A binder for eukaryotic translation initiation factor 4C faces a mixed chemical problem. The site, made mostly of loops, sets acidic and basic groups among hydrophobic side chains, so a partner must bury nonpolar surface without stranding a charge. The binder here is a nanobody, numbered sequentially along its chain rather than by an antibody scheme.

The target sequence is: KPSGKGGKNRRRGKNENESEKRELVFKEDGQEYAQVIKMLGNGRLEAMCFDGVKRLCHIRGKLRKKVWINTSDIILVGLRDYQDNKADVILKYNADEARSLKAYGELPEHGEDHLSPGVQDQPG

The starting nanobody is: QVKLEESGGGLVQAGRSLRLSCAASEHFSSIYKMGWFRQAPGKERESVAVILLGSGRTSYADSVKGRFTISRDNAKKTLYLQMNSLKPEDTAVYYCAATLRSGPFDISWGQGTQVTVSS

Co-folded model of the target and the binder:
């Protein structure tokens, strides 16, 4: 007699695939969210940190091998106590994670790009 | 761009308390973060306390932790800094700052309010 237990894979509403996704990481003391301004090569990038400071950020080789970081990506950086204009990249947020951070109020909106000529398509 | 107006500064004896206010021209729903900064004569402006208005998360300089509390009143569009156990070293011009959610890198500053702590 067939049962839902025998078809466990098809009944998993809380799918293990979803639970295997990494948890959203929020900034902590000594860390800051940032947006990549430009890639500098040799494991370095320049980012605008959301505390208002541009920083030269170092990307450890291990992370560089796992992810592609591009201009405009949202990243988490570790700030340095003794070098205020430098930081270390901790992780890159994917699009879903950045969207979640915005929904939590951790990141600002992208509203300014929406004020380009496309916004004026409405009759008026 | 947010217009900010600080008030509540003055002369106060060490060990006493003072509450600063900062009235904003924009509803807090359009503001990404606000904070208090201070600048003592001959020193660089430094961060004192910051709040992310969407999430409510706060941060404080080590020198003021446990003594200062940042808070807000959304209805009044006003940010506060409660300063307890004041020390002469807290003497400075205190500035309110804000960034809009639509333009987070453009910082709006108030004109500042003087706090003087006498021994």
């Amino acid at each position: 007699k067939p049962s839902g237990k025998g078809g466990k894979n098809r009944r998993r509403g809380k799918n293990e695939n979803e639970s295997e996704k990494r948890e959203l990481v929020f900034k902590e003391d000594g860390q800051e969210y940032a947006q990549v301004i430009k890639m500098l090569g040799n494991g370095r990038l320049e980012a605008m940190c959301f505390d208002g400071v541009k920083r030269l950020c170092h990307i450890r080789g291990k992370l560089r091998k796992k992810v592609w970081i591009n201009t405009s990506d949202i990243i988490l950086v570790g700030l340095r106590d003794y070098q205020d204009n430098k930081a270390d990249v901790i992780l890159k947020y994917n699009a879903d994670e950045a969207r979640s951070l915005k929904a939590y109020g951790e990141l600002p909106e992208h509203g300014e790009d929406h004020l380009s000529p496309g916004v004026q398509d409405q009759p008026g | 761009q947010v217009k900010l107006e600080e008030s509540g500064g003055g002369l106060v004896q060490a060990g006493r308390s003072l509450r600063l206010s900062c009235a904003a021209s924009e509803h807090f729903s359009s503001i990404y973060k606000m904070g208090w900064f201070r600048q003592a004569p001959g020193k660089e402006r430094e961060s004192v306390a910051v709040i992310l208005l969407g999430s409510g998360r706060t941060s404080y300089a080590d020198s003021v932790k446990g003594r200062f509390t940042i808070s807000r009143d959304n209805a009044k569009k006003t940010l506060y800094l409660q300063m307890n156990s004041l020390k002469p070293e807290d003497t400075a011009v205190y500035y309110c700052a804000a960034t809009l959610r639509s333009g987070p890198f453009d910082i709006s500053w108030g004109q500042g309010t003087q706090v003087t702590v006498s021994s």

Every structure described, and every gain, loss or tie, is a computational estimate rather than a measurement. Each candidate carries one substitution in the nanobody and is compared with the reference, the best design up to that point. The first reference is the starting design, which has no reliably modelled position on the target.

Does Tyr32Leu, in CDR1, compromise predicted binding relative to the reference? Yes, it does. Leucine keeps hydrophobic character but gives up the aromatic ring and its hydroxyl. Neither version settles into a dependable pose, so the loss cannot be traced to a particular contact.

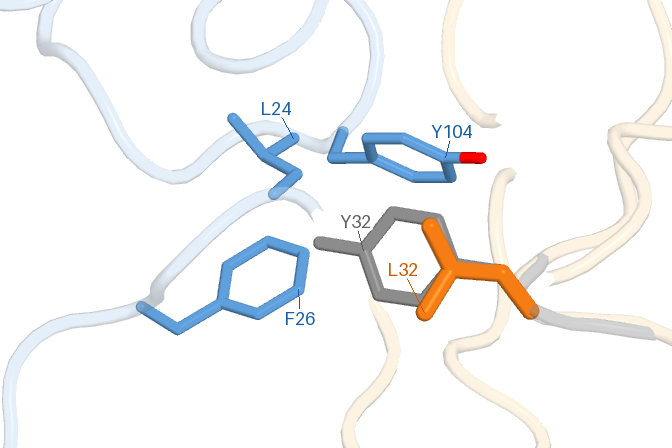
Tyr32Leu near target Leu24, Phe26 and Tyr104, with the old binder laid onto the new pose, the old side chain in gray, the new one in orange and target residues in blue. Throughout, dashed lines are the polar contacts of just the one model drawn; a bond that most other predictions lack is treated as absent in the text.

Is it correct to expect the Lys33Phe candidate to outperform the reference? No, it is predicted to underperform. This CDR1 substitution replaces a flexible, charged hydrogen-bond donor with a rigid nonpolar ring. The placement stays uncertain, leaving open which property matters.

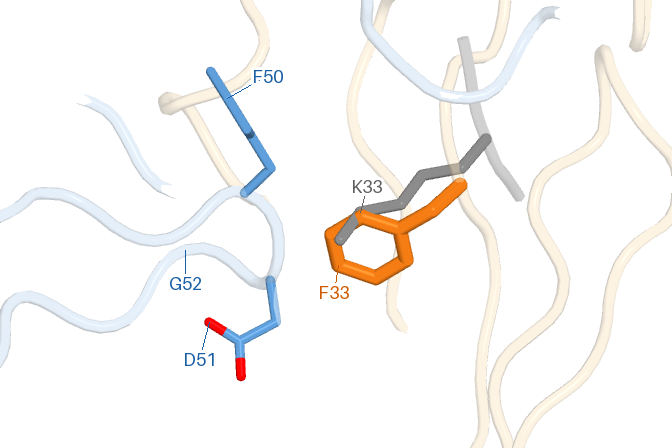
Lys33Phe beside target Phe50, Asp51 and Gly52.

Could Ser55Asp, in CDR2, weaken the interaction? Yes, the model suggests it does. A small neutral hydroxyl becomes a carboxylate, which might be unwelcome near the target's acidic groups, though there is no trustworthy pose to confirm this.

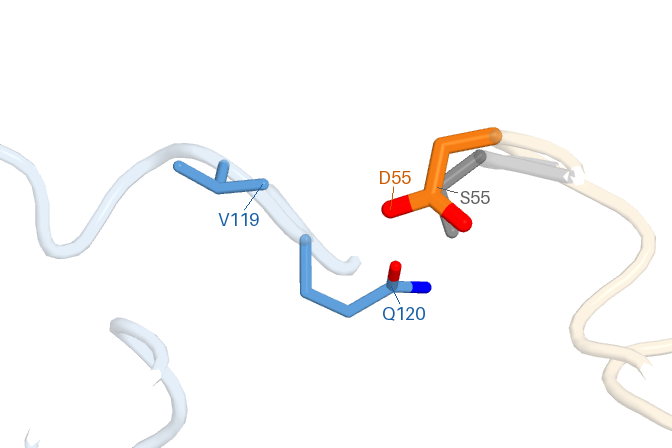
Ser55Asp near target Val119 and Gln120, with the old binder laid onto the new pose.

Does Arg57Phe, also in CDR2, compromise computed binding? Yes, it falls below the reference. Phenylalanine cannot form the salt bridges open to arginine. That is a plausible cost, but neither design docks convincingly enough to show it.

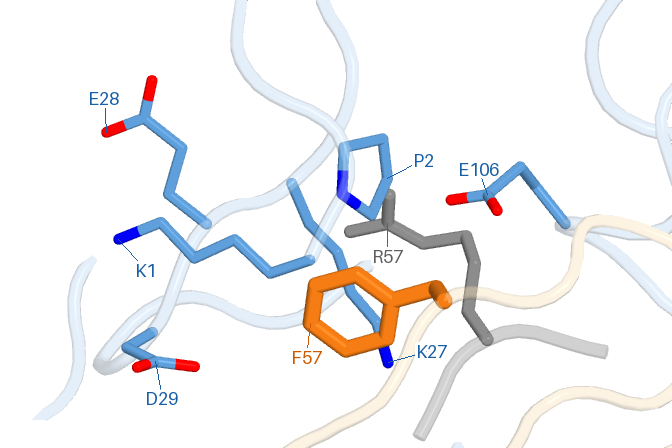
Arg57Phe with target residues including Lys27, Glu28, Asp29 and Glu106.

Is the Leu52His candidate predicted to outperform the reference? No, it does worse. A polar ring takes the place of an aliphatic side chain in CDR2. With the complex still ill defined, contacts offer no explanation.

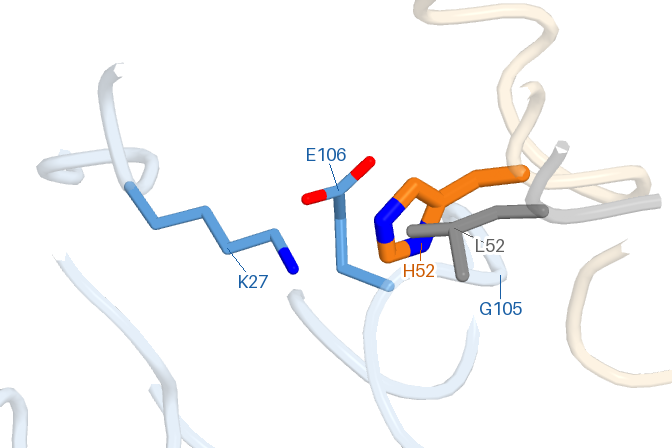
Leu52His beside target Lys27, Gly105 and Glu106.

Could Pro104Lys, in CDR3, weaken the interaction? Yes, weaker binding is expected. Proline restricts the backbone, whereas lysine frees it and adds a positive charge. A looser loop may be the cause, although both poses are too doubtful to say.

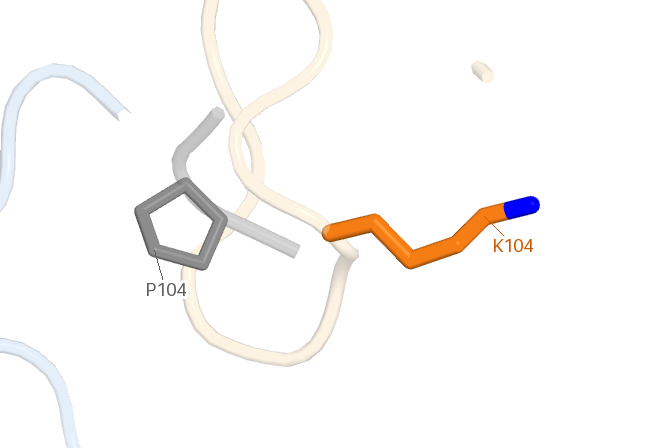
Pro104Lys, with the old binder laid onto the new pose and no target residue close enough to draw.

Does Gly54Leu, in CDR2, compromise modelled binding? Yes, it sets the design back. Glycine permits tight turns that a bulky leucine may strain. This remains conjecture, since no reliable complex emerges.

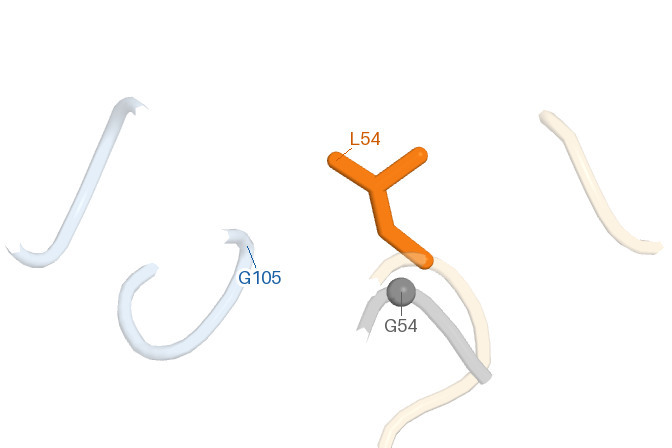
Gly54Leu beside target Gly105.

Is it correct to expect the Phe105Met candidate to beat the reference? No, it is predicted to fall short. This CDR3 position stays hydrophobic but trades a flat ring for a flexible chain. Neither residue has dependable contacts to compare, and the starting design remains the reference.

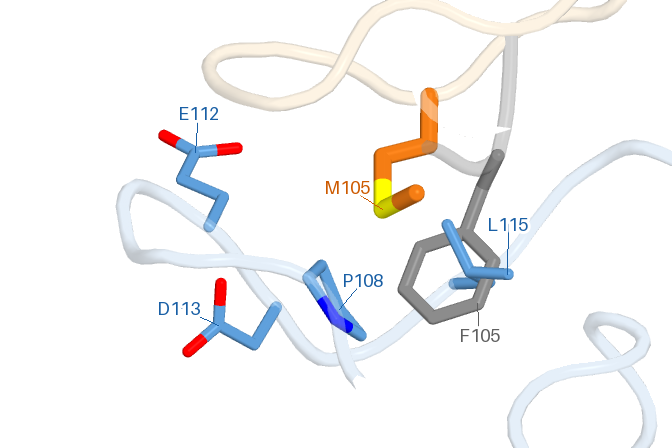
Phe105Met near target Pro108, Glu112, Asp113 and Leu115, with the old binder laid onto the new pose.

Could Arg101Gln, in CDR3, weaken the interaction? That is unlikely, as it is predicted to strengthen it greatly. The nanobody goes from an uncertain placement to a well-defined one, in which Gln101 hydrogen-bonds to the backbone of target Glu109. A shorter, neutral amide may fit against this loop where a long, charged arginine cannot. The substitution is carried forward in the new reference.

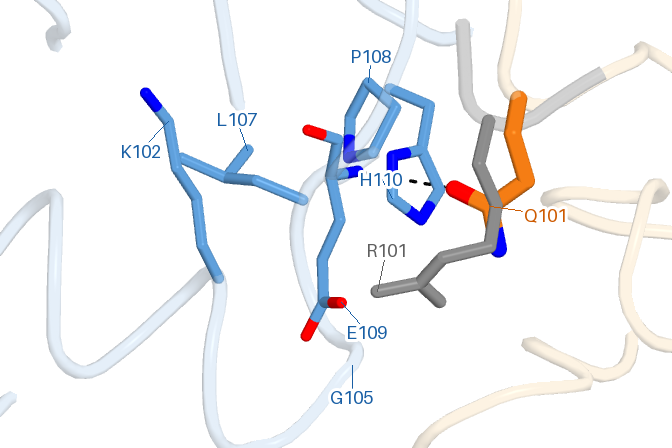
Arg101Gln among target Lys102, Gly105, Leu107, Pro108, Glu109 and His110.

Does Phe105Val compromise predicted binding relative to this reference? Yes, severely. The nanobody's Phe105 rests against target Met48, Cys49, Phe50 and Leu115, a largely nonpolar patch, and with valine the defined pose disappears. Valine is probably too short to cover that surface. Since methionine also fared worse in the starting design, the broad ring seems to matter beyond hydrophobicity alone.

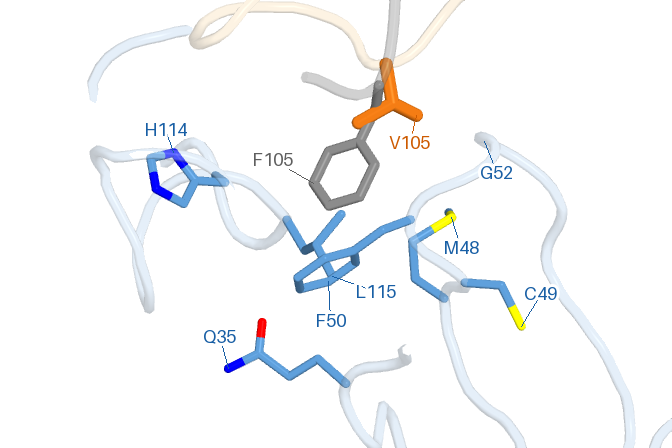
Phe105Val with target residues including Met48, Cys49, Phe50 and Leu115.

Is the Ser102His candidate, altered in CDR3, expected to outperform the reference? No, the two are about on par. Serine only grazes target His110 and Gly111, while histidine lies against His110. The added contact brings no clear benefit, perhaps because it is at the rim of the interface, and serine stays.

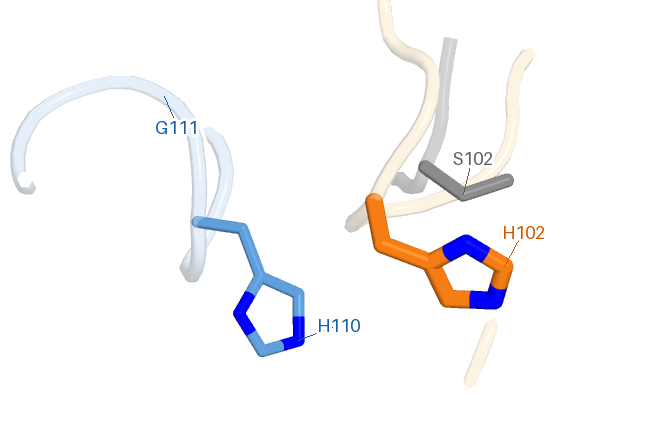
Ser102His beside target His110 and Gly111.

Could Leu53Ile, in CDR2, weaken the interaction? Probably not, since the prediction is for stronger binding. Neither residue makes lasting contact with the target, so contacts do not explain the gain. Isoleucine branches closer to the backbone and might help shape the loop. It joins Gln101 in the reference.

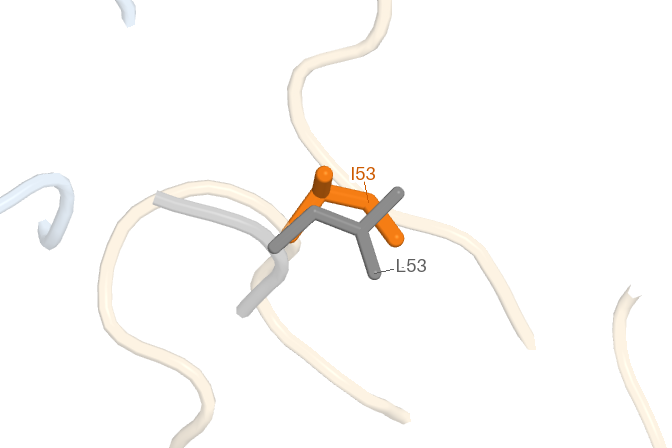
Leu53Ile, with no target residue close enough to draw.

Does Ser102Lys compromise computed binding? No, it roughly matches the reference. In the current model serine sits against target His110, whereas lysine merely brushes it. Giving up that contact and adding a charge makes little difference, which fits a peripheral position. The substitution is not kept.

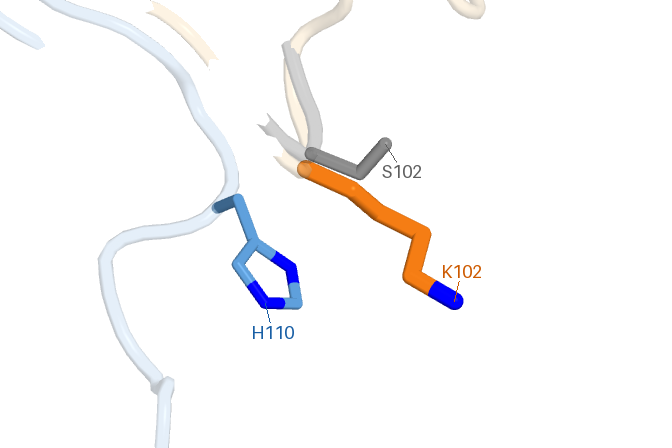
Ser102Lys beside target His110.

Is it correct to expect the Lys33Arg candidate to outperform the reference? Yes, it is predicted to bind better. Lysine hydrogen-bonds to the backbone of target Phe50, and arginine preserves this bond while also leaning on target Asp51. Its broad, positive guanidinium group plausibly suits that acidic neighbor, and the earlier setback with phenylalanine is consistent with a need for a charged donor. The gain comes even though the nanobody's Pro104 loses contact with Phe50. Arg33 enters the reference.

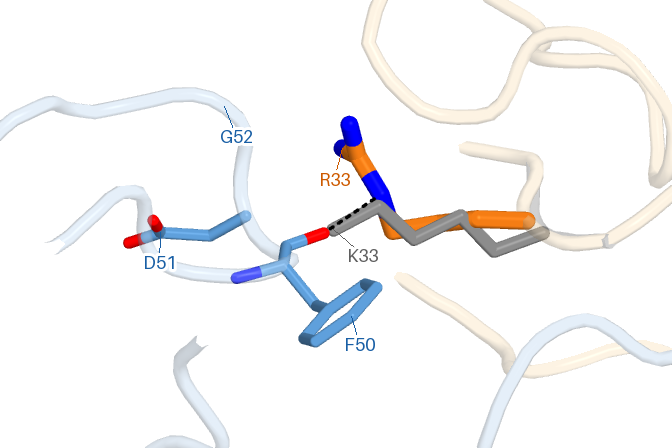
Lys33Arg beside target Phe50, Asp51 and Gly52.

Could Tyr32Arg weaken the interaction? Yes, and the predicted loss is large. The nanobody's Tyr32 nestles against target Phe50, Glu106, Leu107 and Pro108 and hydrogen-bonds to the Glu106 backbone. With arginine, no reliable pose survives. Although it can donate hydrogen bonds, its charged, flexible side chain is probably a poor match for these mostly nonpolar surroundings.

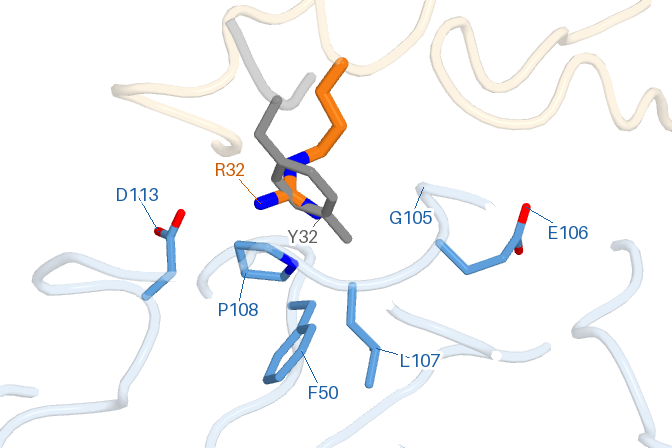
Tyr32Arg with target residues including Phe50, Glu106, Leu107 and Pro108.

Does Ser102Arg compromise modelled binding? No, it performs much like the reference. Serine now has no persistent target contact, and arginine just skims target His110. With histidine, lysine and arginine all near neutral, this position appears to contribute little. Serine is retained.

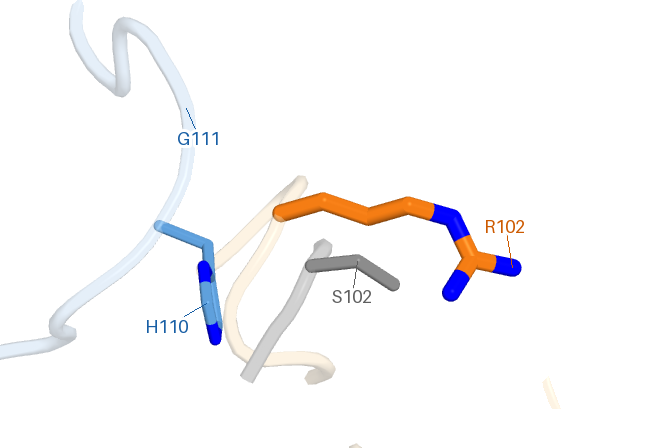
Ser102Arg beside target His110 and Gly111.

Is Tyr32Leu, made this time in the current reference, predicted to outperform it? No, it underperforms by a wide margin. Tyrosine's contacts with target Phe50, Glu106, Leu107 and Pro108 and its backbone hydrogen bond give way to an uncertain placement. Leucine offers hydrophobicity and arginine offers donors, yet neither suffices, suggesting that the site favors a flat ring and a hydroxyl together.

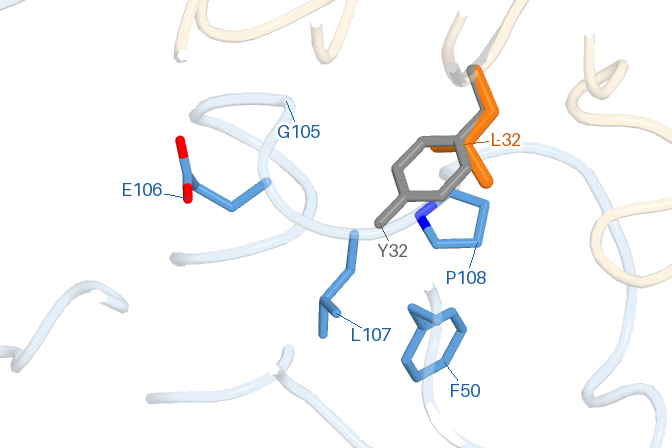
Tyr32Leu with target Phe50, Gly105, Glu106, Leu107 and Pro108, the variant laid onto the earlier design's pose.

The best design overall carries Lys33Arg, Leu53Ile and Arg101Gln. It has a confidently modelled interface and is predicted to bind far better than the starting nanobody.

Its sequence is: QVKLEESGGGLVQAGRSLRLSCAASEHFSSIYRMGWFRQAPGKERESVAVILIGSGRTSYADSVKGRFTISRDNAKKTLYLQMNSLKPEDTAVYYCAATLQSGPFDISWGQGTQVTVSS

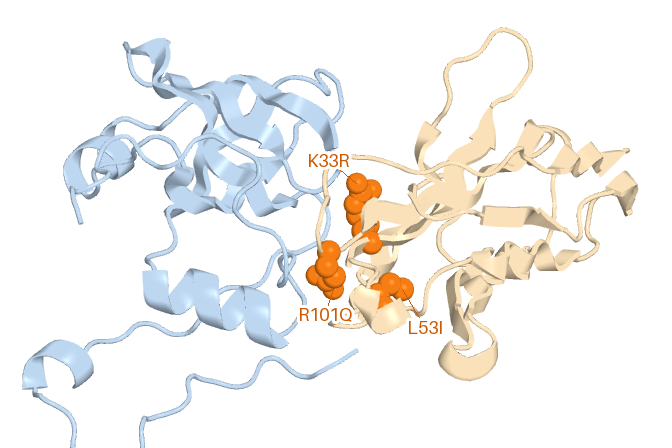
The whole final complex, with the target in pale blue, the binder in pale orange and the side chains that differ from the start as orange spheres.

For this target, the predictions favor two aromatic anchors on the nanobody: Tyr32, against target Phe50 and the stretch from Glu106 to Pro108, and Phe105, against target Met48 and Phe50. They also favor hydrogen bonds to the target backbone, from a neutral glutamine at binder position 101 to Glu109 and from an arginine at position 33 to Phe50.

Target Glu106 is a further focus. The nanobody's Leu52 lies against it, Ser55 hydrogen-bonds to it and Arg57 forms a salt bridge with it. Elsewhere, binder Pro104 meets target Pro108, and framework Lys65 pairs with target Asp29, a contact no candidate tests. Isoleucine is preferred at binder position 53 despite making no steady contact, while position 102 tolerates every side chain tried.

The predictions argue most strongly against replacing either aromatic anchor or keeping arginine at 101. More tentatively, since the evidence comes from designs without a reliable pose, they discourage phenylalanine at 33 or 57, histidine at 52, leucine at 54, aspartate at 55 and lysine at 104.